The target was the bacterial ribosomal silencing factor RsfS.

Target sequence: MAADAATSSAKQAPEKDPGTSEELLARIVGFLEEEKAEELVQIDLRGRSQIADYMVVCSGRSTRQVTALAEKLSDTIKQDFGRFSKMEGKAQGDWVLLDTGDVVVHIFRPEVREFYQLEKMWLPGGTAELD

Starting nanobody, numbered sequentially along the chain: EVQLVESGGGVVQPGGSLRLSCAASGFTLSNVLMAWYRQAAGIERELIASIFNKDNQGYVDSVKGRFTISRDNSENTMYLQMNSLRAEDTGLYYCARINLLTLFPEYWGQGTLVTVSS

All structures and outcomes here were predicted computationally, and none has been tested by experiment.

## Trial 1: Position 101

The first substitution was tryptophan in place of Leu101, a CDR3 residue that lay against target Ile51, Met55, Val104 and Leu130 and made a backbone hydrogen bond to target His106. Introducing it brought a steep decline in predicted binding. The variant could not be placed reliably, perhaps because an indole was too large for this hydrophobic pocket.

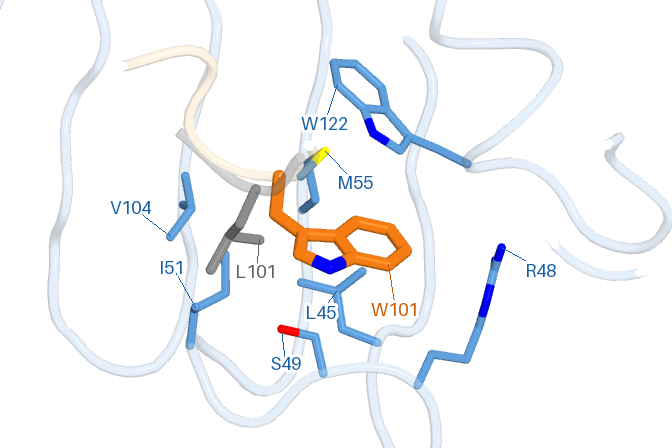
Tryptophan (orange) in place of binder Leu101 (gray), with target residues including Ile51, Met55 and Val104 in blue. Throughout, dashed lines are the polar contacts of just the one model drawn; only those that persist from model to model count as bonds in the text.

## Trial 2: Positions 52 and 100

This trial put tyrosine in place of Phe52 in CDR2 and proline in place of Leu100 in CDR3. Phe52 had touched target Met121, Thr127 and Ala128, and Leu100 target Trp122 and Ala128. The pair was predicted to be roughly affinity-neutral, so the incumbent stayed. The tyrosine added hydrogen bonds to target Thr127 and Ala128, while the proline kept a backbone hydrogen bond to Trp122 and reached target Leu130. The new bonds may only have repaid the cost of displacing water.

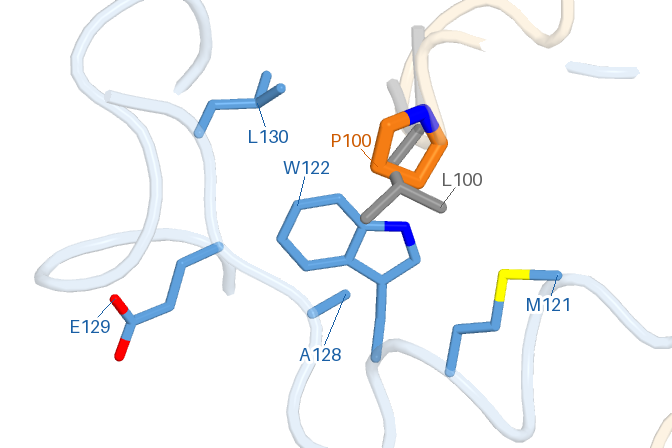
Proline in place of binder Leu100, with target Trp122, Ala128 and Leu130.

## Trial 3: Position 56

Glycine went in place of Asn56, a CDR2 residue that grazed target Tyr116, Gln117 and Met121. Here the substitution lowered predicted binding. No dependable pose emerged, and such light contacts hardly explained the loss, though glycine may have loosened the loop.

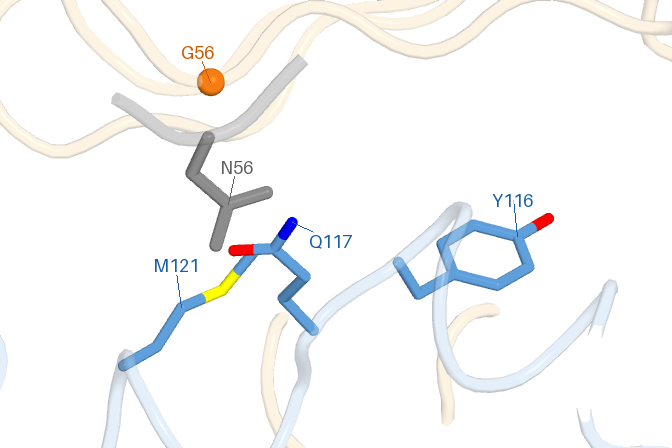
Glycine in place of binder Asn56, with target Tyr116, Gln117 and Met121.

## Trial 4: Position 103

CDR3 received phenylalanine in place of Leu103, which had nestled among target Trp95, His106, Phe108, Tyr116 and Leu118. Modelled binding deteriorated sharply. The new contacts were uncertain, but this largely aromatic pocket probably lacked room for another ring.

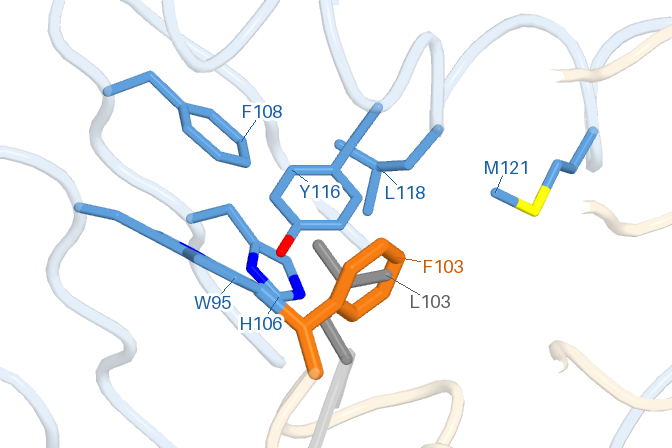
Phenylalanine in place of binder Leu103, with target Trp95, His106, Phe108 and Tyr116.

## Trial 5: Positions 52 and 103

Tyrosine in place of Phe52, beside target Met121, was combined with threonine in place of Leu103, in the target's aromatic pocket. The variant was predicted to be a far weaker binder than the incumbent, and its placement was unclear. Since Tyr52 had been tolerated alongside Pro100, the smaller, more polar threonine was the likelier cause, although it was not tested alone.

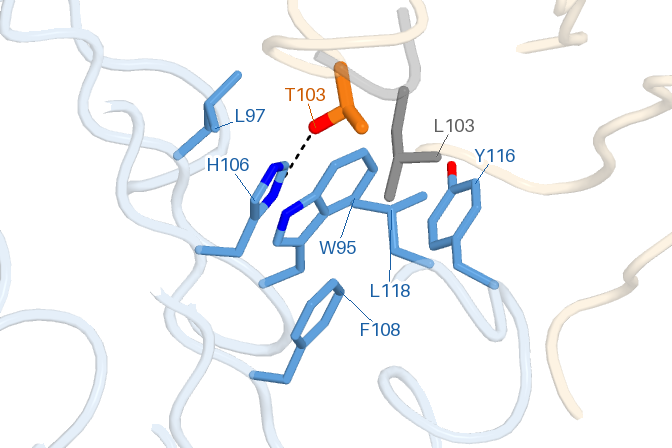
Threonine in place of binder Leu103, with target Trp95, Phe108 and Leu118.

## Trial 6: Position 52

The binder took leucine in place of Phe52, whose ring had rested on target Met121, Thr127 and Ala128. This was predicted to be highly detrimental to binding. No trustworthy complex resulted, suggesting that this surface needed a broad, flat ring as well as hydrophobicity.

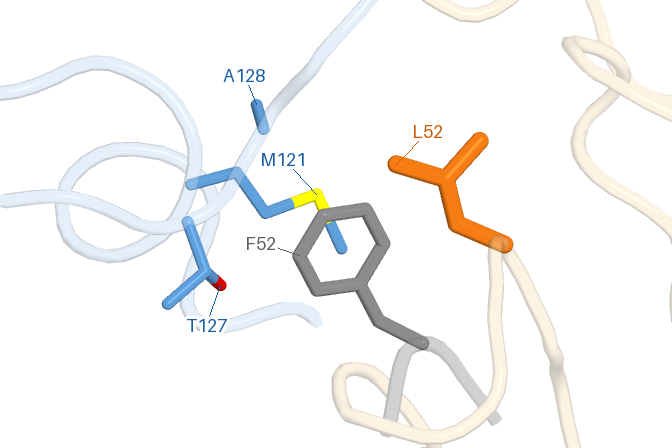
Leucine in place of binder Phe52, with target Met121, Thr127 and Ala128.

## Trial 7: Positions 100 and 103

This trial put glutamate in place of Leu100, next to target Trp122, and asparagine in place of Leu103, in the aromatic pocket. Introducing both gave a decline in predicted binding. The pose was unresolved. Either polar group could have been costly to bury against a hydrophobic surface.

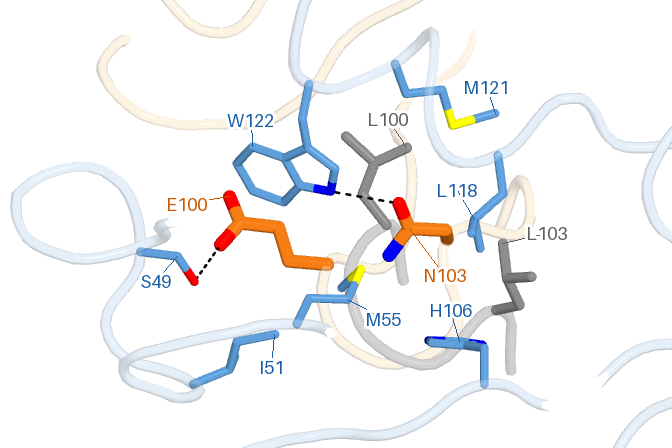
Glutamate and asparagine in place of binder Leu100 and Leu103, with target His106, Leu118 and Trp122.

## Trial 8: Positions 59 and 100

Histidine went in place of Tyr59, a CDR2 residue that skimmed target Phe115, and phenylalanine in place of Leu100, which met target Trp122 and Ala128. The pair was computed to be strongly affinity-reducing. Crowding near Trp122 was plausible, but the pose was unreliable and the two effects could not be separated.

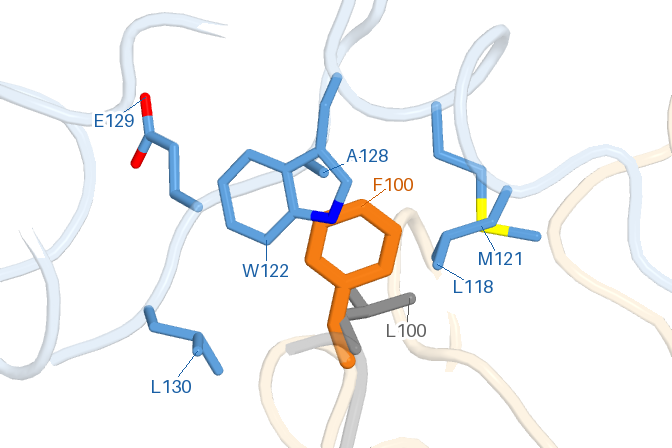
Phenylalanine in place of binder Leu100, overlaid on the earlier design's pose, with target Met121, Trp122 and Ala128.

## Trial 9: Positions 101 and 104

CDR3 received isoleucine in place of Leu101, in the pocket around target Ile51, and leucine in place of Phe104, which had covered target Glu88, Trp95 and Leu97. Together they raised predicted binding, and the variant became the incumbent. Ile101 kept the backbone bond to target His106 and traded target Met55 and Leu130 for Leu45 and Trp122, while Leu104 touched only target Leu97. These contacts did not clearly explain the gain or assign it to either substitution.

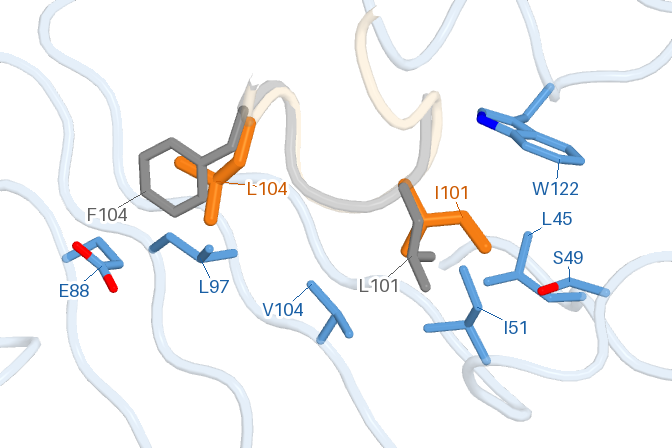
Isoleucine and leucine in place of binder Leu101 and Phe104, with target Leu45, Ile51, Leu97 and Trp122.

## Trial 10: Position 32

Tyrosine went in place of Val32, a CDR1 residue with no lasting contact with the target. Predicted binding deteriorated. The tyrosine made no consistent contact either, so any effect was presumably indirect, perhaps through loop shape.

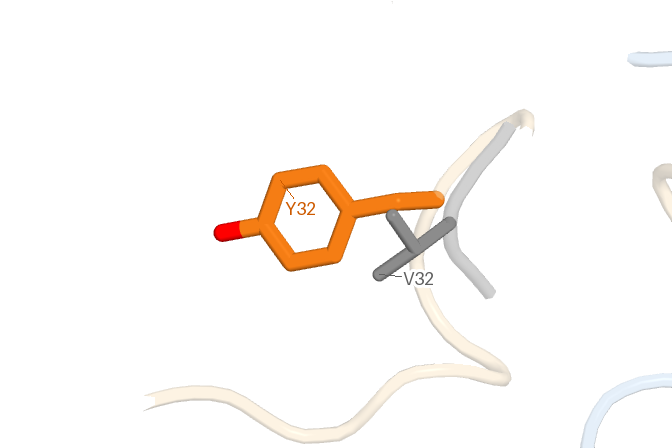
Tyrosine in place of binder Val32, with no target residue near enough to draw.

## Trial 11: Position 50

CDR2 took aspartate in place of Ser50, which had sat against target Phe115. The variant was expected to bind far more weakly than the incumbent. Asp50 still met that ring, but the pose shifted, probably because a carboxylate was poorly suited to a nonpolar neighbour.

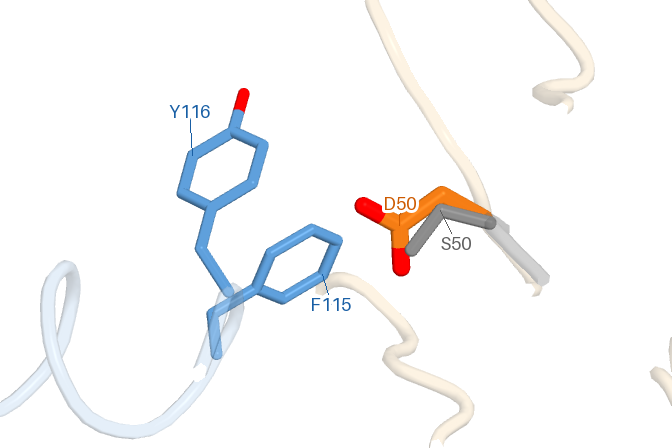
Aspartate in place of binder Ser50, with target Phe115 and Tyr116.

## Trial 12: Positions 100 and 104

The binder received phenylalanine in place of Leu100, then touching target Met121 and Trp122, and valine in place of Leu104, touching target Leu97. The combination was predicted to be very detrimental to binding. Phe100 held on to target Trp122 but exchanged Met121 for Glu129, and the new valine met target Glu88 instead of Leu97. Binder Ile101 also lost target Val104, suggesting that one or both substitutions had unsettled CDR3.

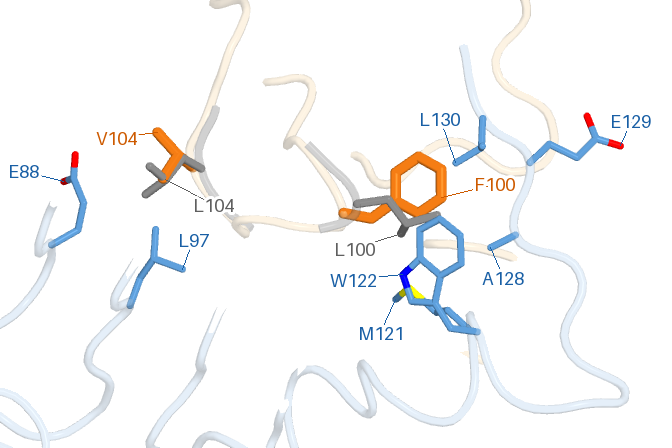
Phenylalanine and valine in place of binder Leu100 and Leu104, with target Glu88, Leu97, Trp122 and Glu129.

## Trial 13: Positions 100 and 101

Proline went in place of Leu100, beside target Met121 and Trp122, and leucine in place of Ile101, in the pocket around target Ile51. Introducing them brought an improvement in predicted binding, and both were carried forward. Both backbone hydrogen bonds persisted, and Leu101 regained target Met55 and Leu130. Binder Asn31 gained a hydrogen bond to target Thr127, and binder Asn99 reached target Leu130. Proline may have stiffened the loop favourably, though its contribution was not isolated and it had brought no net gain alongside Tyr52.

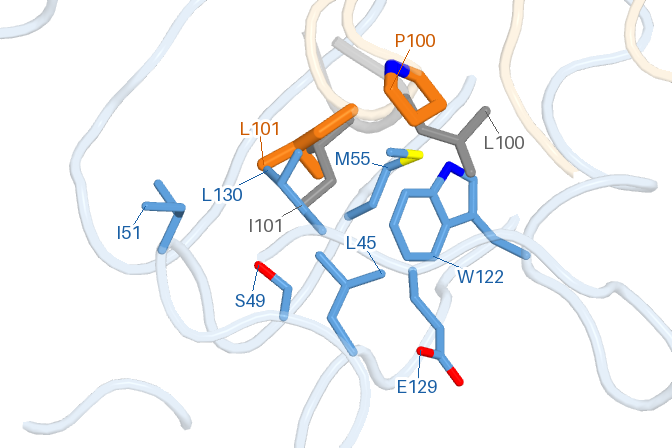
Proline and leucine in place of binder Leu100 and Ile101, with target Ile51, Met55, Trp122 and Leu130.

## Trial 14: Positions 50 and 59

CDR2 received aspartate in place of both Ser50, which lay against target Phe115, and Tyr59, which brushed it. The pair was predicted to be severely affinity-reducing. The binder adopted a different pose, with Asp50 just reaching target Ile51 and Asp59 lacking a stable partner. As in trial 11, charge beside Phe115 was a likely cause.

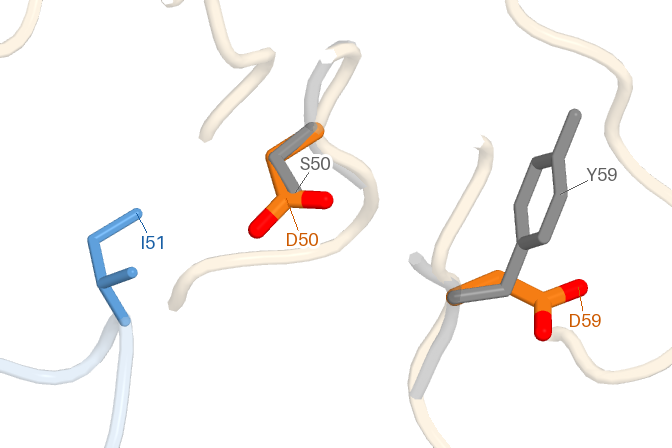
Aspartates in place of binder Ser50 and Tyr59, with the old binder overlaid on the new pose and target Ile51 drawn.

## Trial 15: Position 56

Isoleucine went in place of Asn56, which made only glancing contact with target Tyr116, Gln117, Lys120 and Met121. Here the substitution raised predicted binding, giving a new incumbent. Ile56 settled against the last three, and binder Gln57 gained a backbone hydrogen bond to target Gln117. The branched side chain probably covered nonpolar parts of those residues better than asparagine or glycine could.

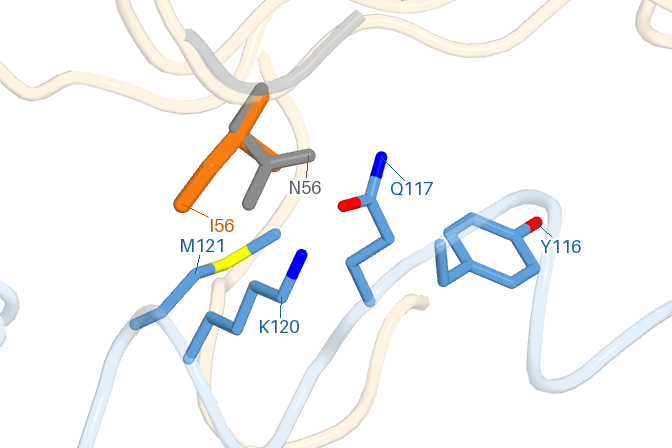
Isoleucine in place of binder Asn56, with target Gln117, Lys120 and Met121.

## Trial 16: Positions 33 and 101

This trial put isoleucine in place of Leu33, a CDR1 contact with target Met121, and aspartate in place of Leu101, among target Leu45, Ile51, Met55, Val104 and Leu130. Computed binding deteriorated greatly, and no credible pose was found. Burying a charge in that pocket was the likelier cause, though Ile33 could have contributed.

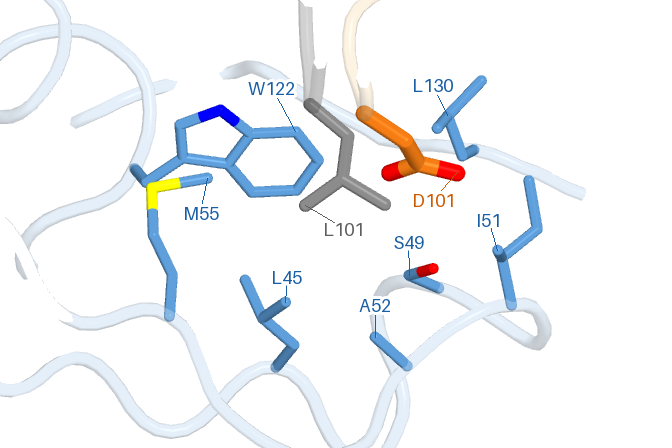
Aspartate in place of binder Leu101, overlaid on the earlier design's pose, with target Leu45, Ile51 and Met55.

## Trial 17: Position 52

Glutamate went in place of Phe52, which rested on target Met121 and Ala128. The substitution was predicted to be strongly detrimental to binding. The new contacts could not be established, but the loss fitted the preference for a ring that leucine had suggested.

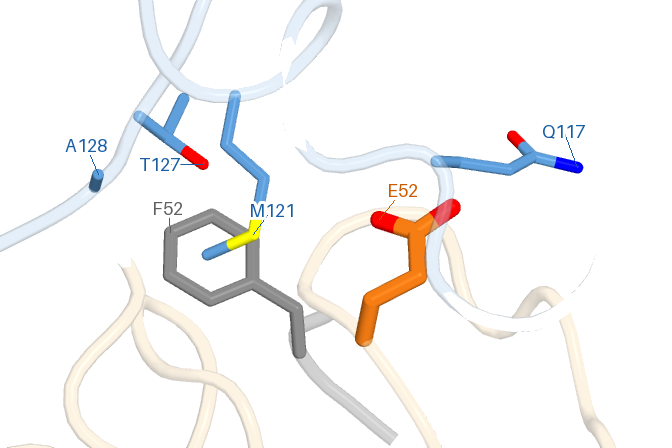
Glutamate in place of binder Phe52, with target Met121, Thr127 and Ala128.

## What the predictions favored

The best design came from trial 15. It differed from the start by Ile56, Pro100 and Leu104, and was predicted to bind far better, with a confidently modelled interface.

Final sequence: EVQLVESGGGVVQPGGSLRLSCAASGFTLSNVLMAWYRQAAGIERELIASIFNKDIQGYVDSVKGRFTISRDNSENTMYLQMNSLRAEDTGLYYCARINPLTLLPEYWGQGTLVTVSS

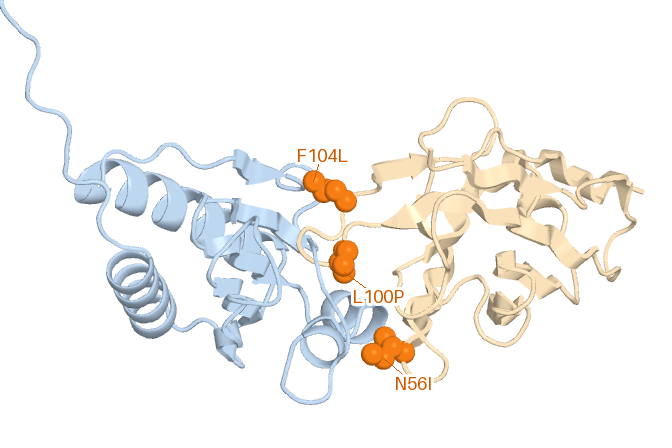
The final complex, with the target pale blue, the binder pale orange and side chains differing from the start as orange spheres.

CDR3 carried much of the interface. The predictions favored medium-sized aliphatic side chains in two target pockets: leucine or isoleucine at binder position 101, beside target Ile51 and Val104, and leucine at 103, among target Trp95, Phe108 and Tyr116. Binder Pro100 and Leu104 flanked these, although each arrived in a paired substitution. Backbone hydrogen bonds tied the loop to target His106 and Trp122.

Along the target's helical stretch from Phe115 to Met121, the predictions favored an aromatic ring at binder position 52, a hydrophobic side chain at 56 and small, uncharged serine at 50. They disfavored variants with aromatic rings at 32, 100, 101 or 103, polar side chains in either pocket, glycine at 56, or negative charge at 50 or 52.